# Designing an antibody Fv against a bacterial galectin

The target is a bacterial galectin, possibly just one domain of it: MTTDINEPIKVKLIVGKGSIKIISLFWNNRVIPVESITYRWTTKKGIYPLFHFAVLSNGSVIEIHFNPVYLQWELDRIHMDG

The starting Fv, with each chain numbered sequentially: VH: DVKLVESGGGLVKLGGSLKLSCAASGFTFSRHFMSWVRQTPEKRLELVATISTNGGTLYHPDTMKGRFTISRDNAKNTLYLQMSSLKSEDTALYYCARLGSIDDEDDDYWGQGTTLTVSS VL: DVVMTQTPLSLPVSLGDPASISCRSSQSLLDYFFGTFLHWYLQKPGQSPKLLIYKVSNRASGVPDKFSGSGSGTDFTLKISRVEAEDQGVYFCSQRFDSLHTFGGGTKLEIK

The predicted pose of the binder on its target:
């Protein structure tokens, strides 16, 4: 089951040495721990990129993206097993 | 251990159709984006399509649009590639792949491939 | 589409000699936020491609330190300090910046 969310969120992450680690998301006053990044891609919005990540959290796959112009993260959708 | 096994390749006439399958095991298939990558007789590697966990298609090259459809059955741990209107340039070895983020917690996994030969 | 151009296409080397492979992208792969998604793969005879170097210069798990990657923007290089028989195969560069992944044409490395 996939649910479209399309809401701004905060993301806790570490970036360095050619790597990225996403630690947790903050959404609806809840901390959502991230286990791993399972996929990453980039799309265009006009002339600037949007950076997308699929992350695993407690049996769900969550798609998020970063907008570098507004320095904003959004939660795009949540995929749950069953 | 991650295992990807392609099947369904063969000899097909120009304009024909064929459906490739990929049986996945050793991981929770429904949690991963999946791809088909082909290798031409000239050894060139080309991304054919990528599908999200929810079955949305992230990419098809322009030359394959409308002819190739990626799909998945998460209950059967199976990835599919439906091909139609086949052309000679579609002759290739087709790999099923789990192309990871390649960051410190993920890697790429490729099957052995299945061969499609398109004859005149 | 981002075109990846590799040179040379064929690379015969003597056992124990160094080797160098070039890869050029048609567009800059510079990324100020999450790194440059330029990768190198080795396909040994009869095998599928295996990740060798990721994000320009990082060795994949189990890859010996004789393999090194460098470059930025549009120009990238893979170096092998001492070529051994097990290093034979086809080397590919690839960009994985967007959902359209593209590959170089490959470089076949052989012991002469």
């Amino acid at each position: 089951m996939t649910t479209d969310i399309n809401e701004p969120i905060k993301v806790k992450l570490i970036v360095g040495k050619g790597s990225i680690k996403i630690i947790s998301l903050f959404w609806n006053n809840r901390v959502i721990p991230v286990e791993s990044i399972t996929y990453r891609w980039t799309t265009k919005k006009g002339i600037y990129p949007l950076f997308h990540f699929a992350v695993l959290s407690n049996g769900s796959v969550i798609e998020i993206h970063f907008n570098p112009v507004y320095l904003q993260w959004e939660l795009d959708r949540i995929h749950m097993d069953g | 251990d991650v295992k990807l096994v392609e099947s369904g390749g063969g000899l097909v006439k120009l304009g024909g159709s064929l459906k490739l399958s990929c049986a996945a095991s050793g991981f929770t298939f429904s949690r991963h984006f999946m791809s088909w990558v082909r290798q031409t007789p000239e050894k060139r590697l080309e991304l054919v399509a990528t599908i999200s966990t929810n079955g949305g298609t992230l990419y098809h090259p322009d030359t394959m649009k409308g002819r190739f459809t990626i799909s998945r059955d998460n209950a059967k741990n199976t990835l599919y590639l439906q091909m139609s209107s086949l052309k000679s340039e579609d002759t290739a070895l087709y790999y099923c792949a789990r192309l990871g983020s390649i960051d410190d917690e993920d890697d790429d996994y490729w099957g052995q491939g299945t061969t499609l030969t398109v004859s005149s | 589409d981002v075109v990846m151009t590799q040179t040379p296409l064929s690379l015969p080397v003597s056992l124990g000699d160094p080797a160098s492979i070039s890869c050029r992208s048609s567009q800059s792969l510079l990324d100020y936020f999450f790194g440059t998604f330029l990768h190198w793969y080795l396909q040994k005879p009869g095998q599928s491609p295996k990740l060798l170097i990721y994000k320009v210069s990082n060795r994949a798990s189990g890859v010996p330190d004789k393999f090194s990657g460098s470059g930025s923007g549009t120009d990238f290089t893979l170096k092998i300090s001492r070529v051994e028989a097990e290093d034979q195969g086809v080397y590919f560069c690839s960009q994985r910046f967007d959902s359209l992944h593209t590959f170089g044409g490959g470089t076949k490395l052989e012991i002469k």

Every structure and binding outcome here is a computed prediction, and none comes from an experiment.

## Step 1: heavy-chain S101I, light-chain D98E/H101F

Would these changes likely compromise the Fv's hold on the target?

Prediction: Yes, the hold would probably weaken, so the starting design stays.

In CDR-H3, heavy-chain Ser101 hydrogen-bonds to the backbone of target Ile37. Isoleucine touches more of that strand but has no hydroxyl to make the bond. Light-chain Glu98 gains a salt bridge with target Lys44, while Phe101, like the histidine, only grazes target Tyr39. Light-chain Phe34 also loses target Phe51 and Phe66, so either loss could matter.

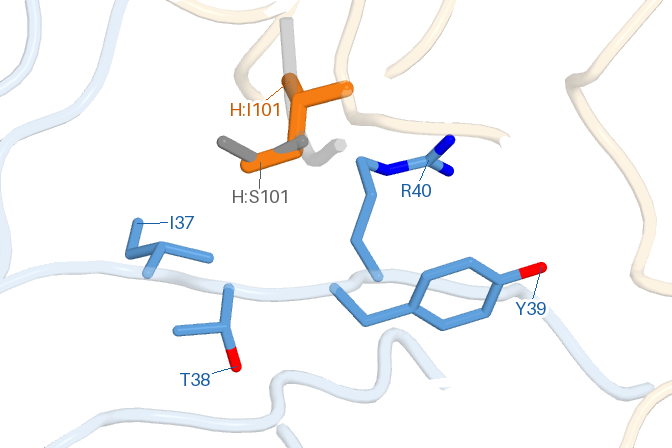
Heavy-chain S101I beside target Ile37 to Arg40, with the old side chain gray, the new one orange and target residues blue. The close-ups each come from a single predicted structure, whose polar contacts are dashed; the discussion ignores those that don't recur across predictions.

## Step 2: heavy-chain R31Y

I'm tempted to drop this change from the panel. Would that mean missing a better binder?

Prediction: Yes, keep it; modelled binding improves, making this the best design so far.

Arg31, in CDR-H1, lies against target Leu56, Gly59 and Val61 and forms a salt bridge with Asp81. Tyrosine gives up the bridge, keeps the packing and adds a hydrogen bond from its backbone to target Thr38. An aromatic ring probably suits this nonpolar patch better than a flexible, charged chain.

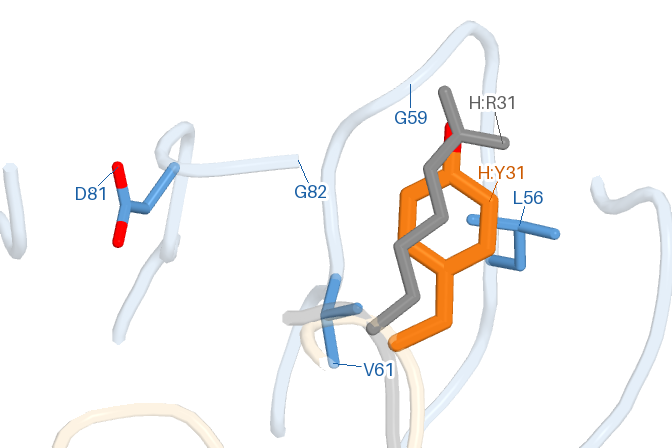
Heavy-chain R31Y with target Leu56, Gly59, Val61 and Asp81.

## Step 3: light-chain S99I

Would this be considered an affinity-maturing change?

Prediction: No, it erodes predicted affinity and is set aside.

Ser99, in CDR-L3, only brushes target Thr42. Isoleucine reaches target Tyr39 and Trp41, but heavy-chain Leu58 loses those same rings. The new side chain seems to displace a useful neighbour.

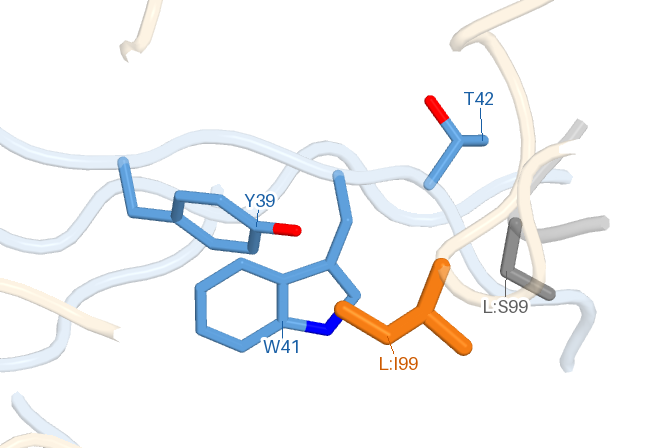
Light-chain S99I with target Tyr39, Trp41 and Thr42.

## Step 4: heavy-chain D106Q, light-chain F33M/F34E/S99T

Is this combination likely to loosen the Fv's grip?

Prediction: Yes, it likely does, and it is not carried forward.

Light-chain Phe34, in CDR-L1, sits in a hydrophobic cluster that includes target Ile20, Phe51, Phe53, Phe66 and Trp73. Glutamate pairs with target Arg40 but abandons much of the cluster, a plausible cost. Light-chain Met33 covers less than the phenylalanine did, and Thr99 bonds to the backbone of target Thr42. Heavy-chain position 106 makes no lasting contact either way.

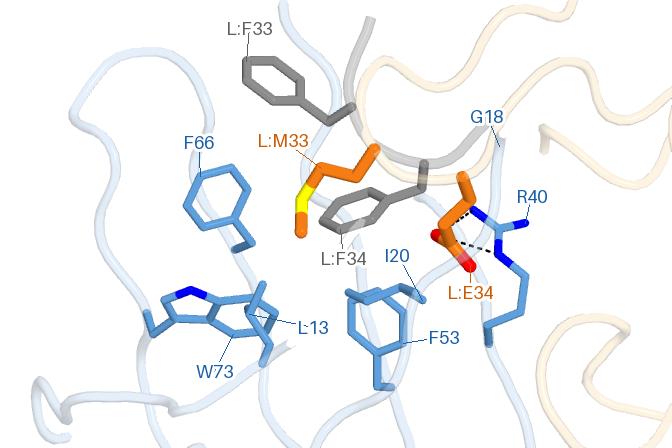
Light-chain F33M/F34E with target Ile20, Arg40, Phe53, Phe66 and Trp73.

## Step 5: heavy-chain S52H

If I leave this one off the panel, do I miss a better binder?

Prediction: No, modelled binding is about the same, so Ser52 stays.

This CDR-H2 serine hardly reaches target Glu63, whereas histidine hydrogen-bonds to it. An exposed hydrogen bond may gain little over the bonds to water it replaces.

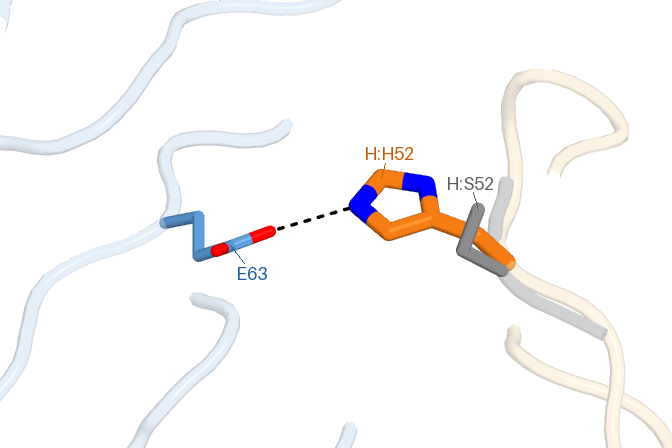
Heavy-chain S52H with target Glu63.

## Step 6: heavy-chain S52K/I102Y/D104N, light-chain R96Q

Would these changes count as affinity maturation?

Prediction: Yes, computed affinity rises, and all four enter the best design so far.

Heavy-chain Lys52 forms a salt bridge with target Glu63 and rests against His79, despite the like charge of target Arg77 nearby. Heavy-chain Tyr102 and Asn104 remain peripheral, and light-chain Gln96 keeps the backbone bond to target Arg40. Heavy-chain Thr53 and Asn54 gain hydrogen bonds to target His79. Lysine's charge may supply what histidine lacked, though this step cannot isolate it.

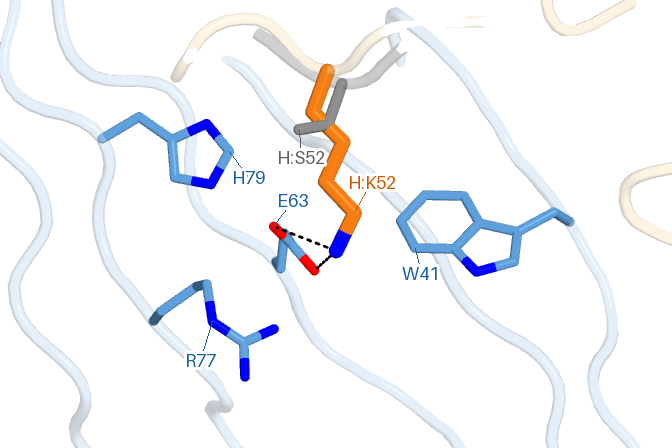
Heavy-chain S52K with target Trp41, Glu63, Arg77 and His79.

## Step 7: heavy-chain D103F/D106Y, light-chain F97N/D98N

Would this set likely compromise the hold?

Prediction: Unlikely; the hold probably stays the same, and the set is not adopted.

Heavy-chain Asp103 touches target Ile20, while phenylalanine reaches Ile37, Arg40 and Phe53 instead. Heavy-chain Tyr106 and light-chain Asn98 find no stable partner. Light-chain Asn97 keeps the bond to target Thr42, which uses its backbone. Light-chain Lys55 loses its bond to target Gly18, so gains and losses may cancel.

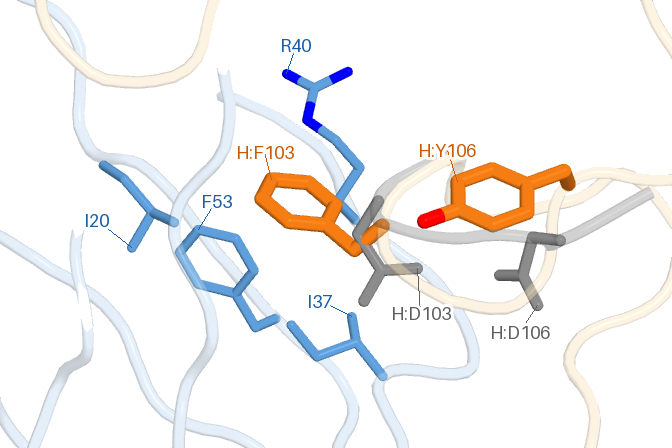
Heavy-chain D103F/D106Y with target Ile20, Ile37, Arg40 and Phe53.

## Step 8: heavy-chain Y31N/T50F, light-chain K55T/D98S

I'm tempted to skip this variant. Would I be passing over a better binder?

Prediction: No, drop it; predicted binding declines sharply.

Heavy-chain Asn31 retains target Leu56 but loses Gly59 and the bond to Thr38. In CDR-L2, light-chain Thr55 is apparently too short to reach the backbone of target Gly18 as lysine does. Heavy-chain Phe50 meets target Tyr39 just as threonine did, and light-chain position 98 stays marginal. The lost bonds are plausible causes, but their shares cannot be separated.

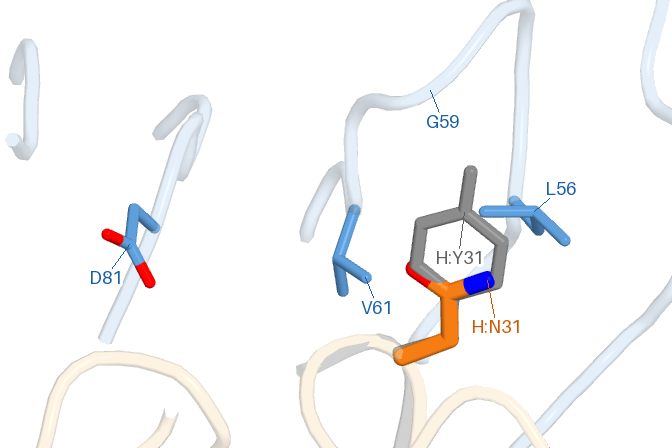
Heavy-chain Y31N with target Leu56, Gly59, Val61 and Asp81.

## Step 9: heavy-chain D103E, light-chain F33M/F37D

Would this be considered an affinity-maturing combination?

Prediction: Yes, it matures predicted affinity and becomes the best design so far.

One carbon longer than aspartate, heavy-chain Glu103 bonds to the backbone of target Ile20, packs against Ile37 and forms a salt bridge with Arg40. Light-chain Asp37 replaces a ring's contact with that arginine by another salt bridge. Light-chain Met33 trades target Phe51 and Pro68 for Val15, keeping Phe66. Offering acids to target Arg40 probably helps here because, unlike in step 4, light-chain Phe34 stays in place.

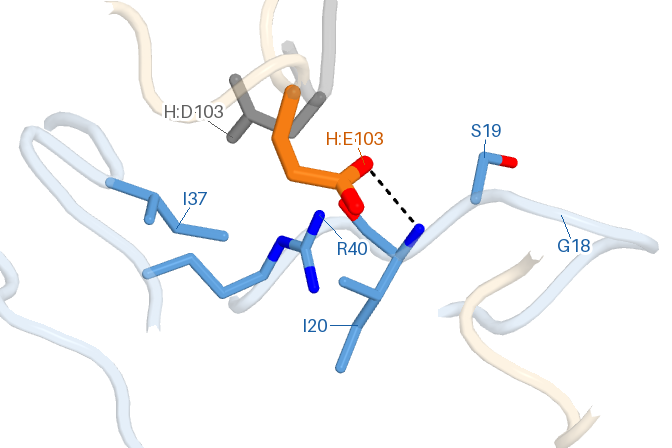
Heavy-chain D103E with target Ile20, Ile37 and Arg40.

## Step 10: heavy-chain D106E

Is this change likely to weaken the hold?

Prediction: Unlikely; the modelled hold is much the same, and Asp106 remains.

Aspartate only skims target Ile37 and Thr38, and glutamate makes no consistent contact. Extra length seems to offer nothing without a partner in reach.

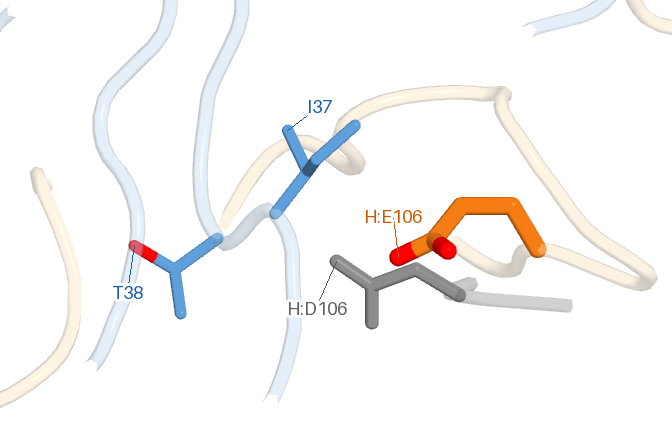
Heavy-chain D106E with target Ile37 and Thr38.

## Step 11: heavy-chain L58D

Would dropping this change from the panel cost me a better binder?

Prediction: No, drop it; computed binding declines.

Leu58, in CDR-H2, lies against target Tyr39 and Trp41. Aspartate, short and charged, holds neither. Together with step 3, this suggests that the leucine's fit against these rings matters.

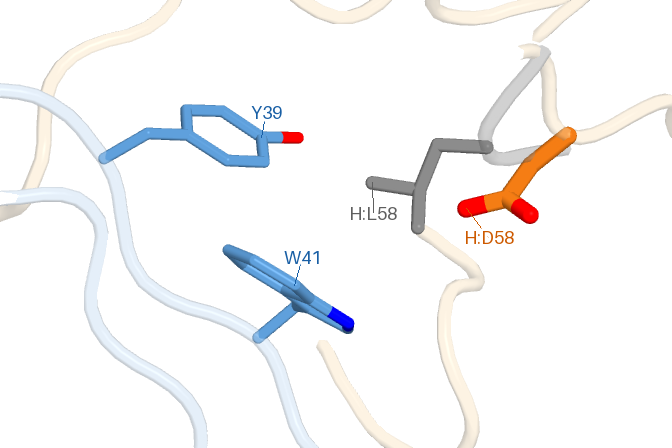
Heavy-chain L58D with target Tyr39 and Trp41.

## Step 12: heavy-chain S30P/E103T, light-chain Y32R/S99G

Do these changes mature affinity?

Prediction: No, they erode predicted affinity and are discarded.

Heavy-chain Thr103 loses glutamate's salt bridge with target Arg40 and its bond to Ile20, while Pro30 loses serine's bond to target Asp81. Light-chain Tyr32 covers target Pro49, Phe51 and Pro68, a nonpolar surface that arginine leaves. Light-chain Gly99 keeps only the backbone-to-backbone bond with target Thr42. Every change removes something, so no single cause stands out.

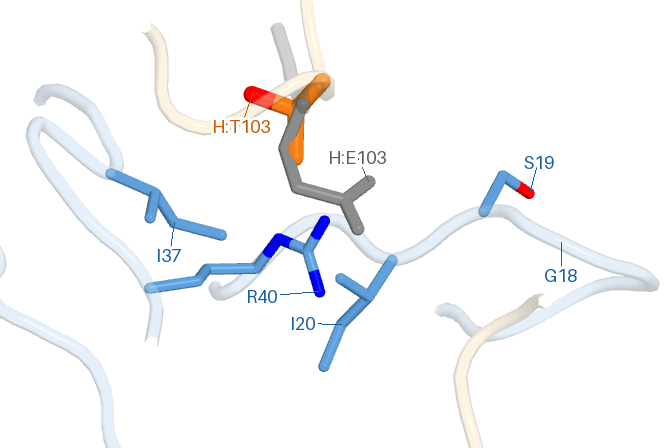
Heavy-chain E103T with target Ile20, Ile37 and Arg40.

## Step 13: light-chain F97Q

Would this change likely compromise the Fv's grip?

Prediction: Unlikely; the grip probably stays the same, and Phe97 is retained.

The CDR-L3 phenylalanine leans on target Lys44, whereas glutamine just brushes Thr42. Light-chain Asp98 takes up packing against that lysine, though it loses its bond there. As step 7 also suggests, this ring appears dispensable.

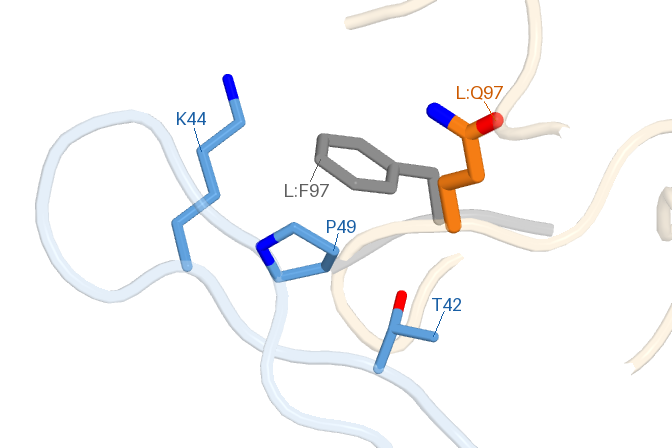
Light-chain F97Q with target Thr42, Lys44 and Pro49.

## Step 14: heavy-chain F33L, light-chain F34Q/G35F

I'm tempted to cut this set. Would a better binder go with it?

Prediction: No, cut it; modelled binding falls steeply.

In CDR-H1, heavy-chain Leu33 keeps target Tyr39 and Trp41 but misses Ala54, which phenylalanine reached. Light-chain Gln34 leaves the cluster of target Ile20, Phe51, Phe53 and Phe66. Light-chain Phe35 adds contacts with target Gly18 to Ile20 and Arg40, but a ring there apparently cannot make up for the two removed.

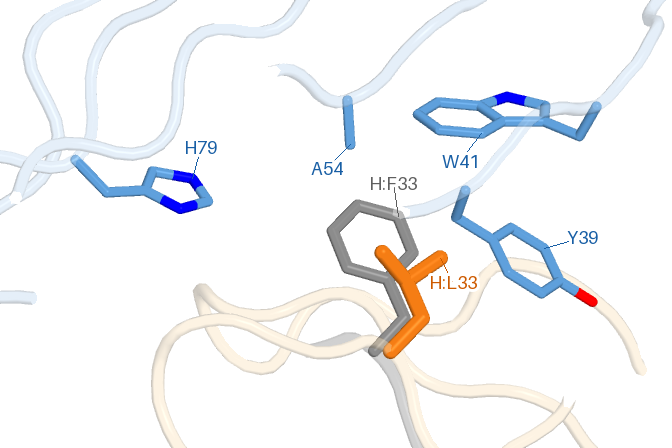
Heavy-chain F33L with target Tyr39, Trp41 and Ala54.

## Step 15: heavy-chain T53L/L58A/S101N/E103V

Would this set be considered affinity-maturing?

Prediction: No, predicted affinity erodes severely, and the best design so far stands.

Heavy-chain Leu53 still touches target His79 but cannot hydrogen-bond to it, and Ala58 falls short of target Tyr39 and Trp41. Heavy-chain Val103 keeps glutamate's packing without its salt bridge or hydrogen bond, while Asn101 preserves serine's bonds. Step 11 makes losing the leucine a likely contributor, and the missing polar bonds may add to it.

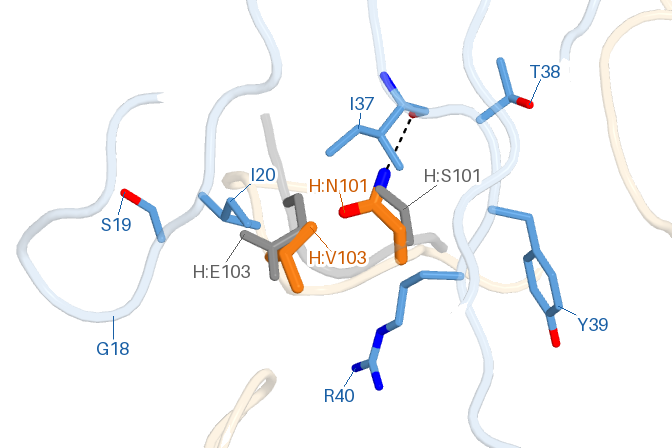
Heavy-chain S101N/E103V with target Ile20, Ile37, Tyr39 and Arg40.

## Step 16: heavy-chain S30G

Is the hold likely to suffer from this change?

Prediction: Unlikely; the computed hold is about level, so Ser30 stays.

Glycine gives up the CDR-H1 serine's hydrogen bond to target Asp81 and merely grazes Val61. Step 2 also shed a bond to that aspartate without harm, suggesting it is a minor anchor.

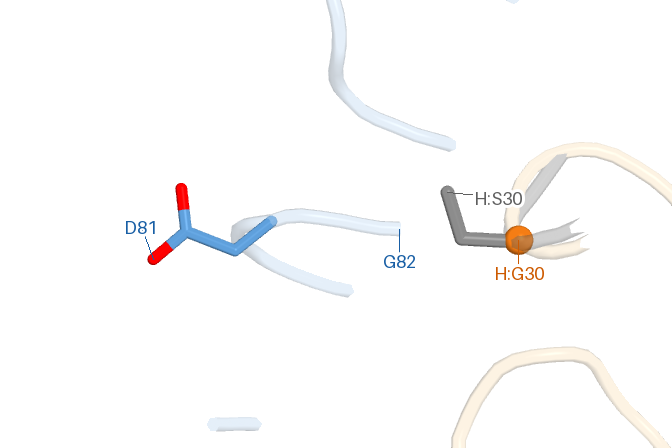
Heavy-chain S30G with target Asp81 and Gly82.

## Step 17: heavy-chain Y31N, light-chain F34L/G35A

If I drop this variant, am I missing a better binder?

Prediction: No, drop it; predicted binding declines.

Heavy-chain Asn31 again loses target Thr38 and Gly59. Light-chain Leu34, although hydrophobic, makes no lasting contact with the cluster that phenylalanine occupied, and Ala35 adds only packing on target Gly18. Ring size and shape may matter at both aromatic positions.

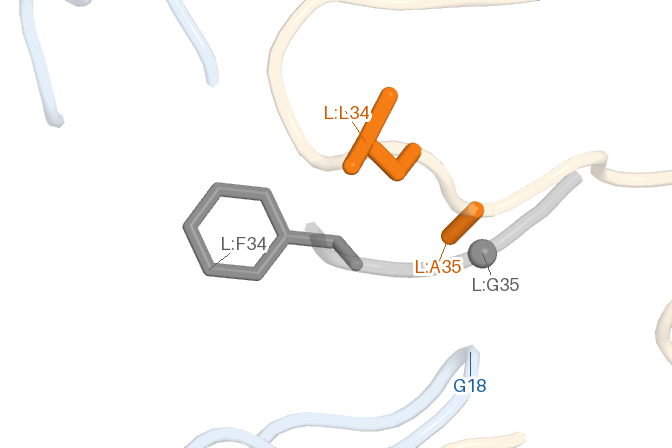
Light-chain F34L/G35A near target Gly18, with the old binder laid onto the new pose.

## The resulting design

The overall best comes from step 9 and carries heavy-chain R31Y/S52K/I102Y/D103E/D104N and light-chain F33M/F37D/R96Q. It is predicted to bind far better than the start, with a confidently modelled interface.

Its sequence: VH: DVKLVESGGGLVKLGGSLKLSCAASGFTFSYHFMSWVRQTPEKRLELVATIKTNGGTLYHPDTMKGRFTISRDNAKNTLYLQMSSLKSEDTALYYCARLGSYENEDDDYWGQGTTLTVSS VL: DVVMTQTPLSLPVSLGDPASISCRSSQSLLDYMFGTDLHWYLQKPGQSPKLLIYKVSNRASGVPDKFSGSGSGTDFTLKISRVEAEDQGVYFCSQQFDSLHTFGGGTKLEIK

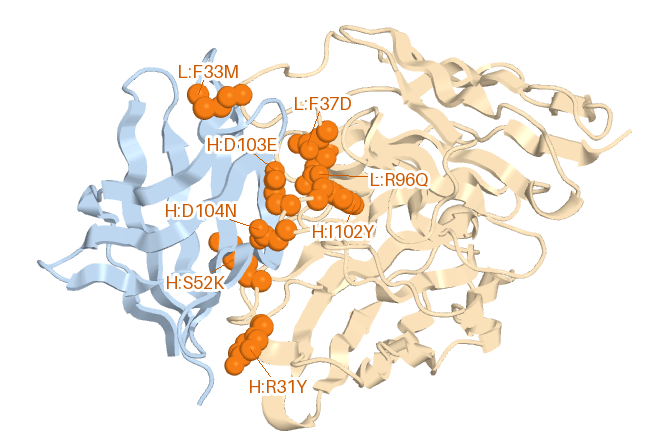
The final complex, with the target pale blue, the binder pale orange and side chains that differ from the start as orange spheres.

## What this target wants from a binder

The predictions favor well-fitted nonpolar side chains: heavy-chain Tyr31 against target Leu56 and Gly59, heavy-chain Phe33 and Leu58 on target Tyr39 and Trp41, and light-chain Tyr32 and Phe34 around target Phe51. Single changes support Tyr31 and Leu58, while the other evidence comes from combinations.

Also from combinations, they favor matched charges, with heavy-chain Glu103 and light-chain Asp37 at target Arg40, and heavy-chain Lys52 at target Glu63. Small polar residues appear to suit heavy-chain positions 53 and 101 and light-chain position 99, where they bond to target His79 and the backbones of Ile37 and Thr42.

Heavy-chain positions 30 and 106 and light-chain position 97 look tolerant. The predictions argue against crowding heavy-chain Leu58 from light-chain position 99, shortening heavy-chain Glu103, or giving up the ring of light-chain Phe34, even for a salt bridge.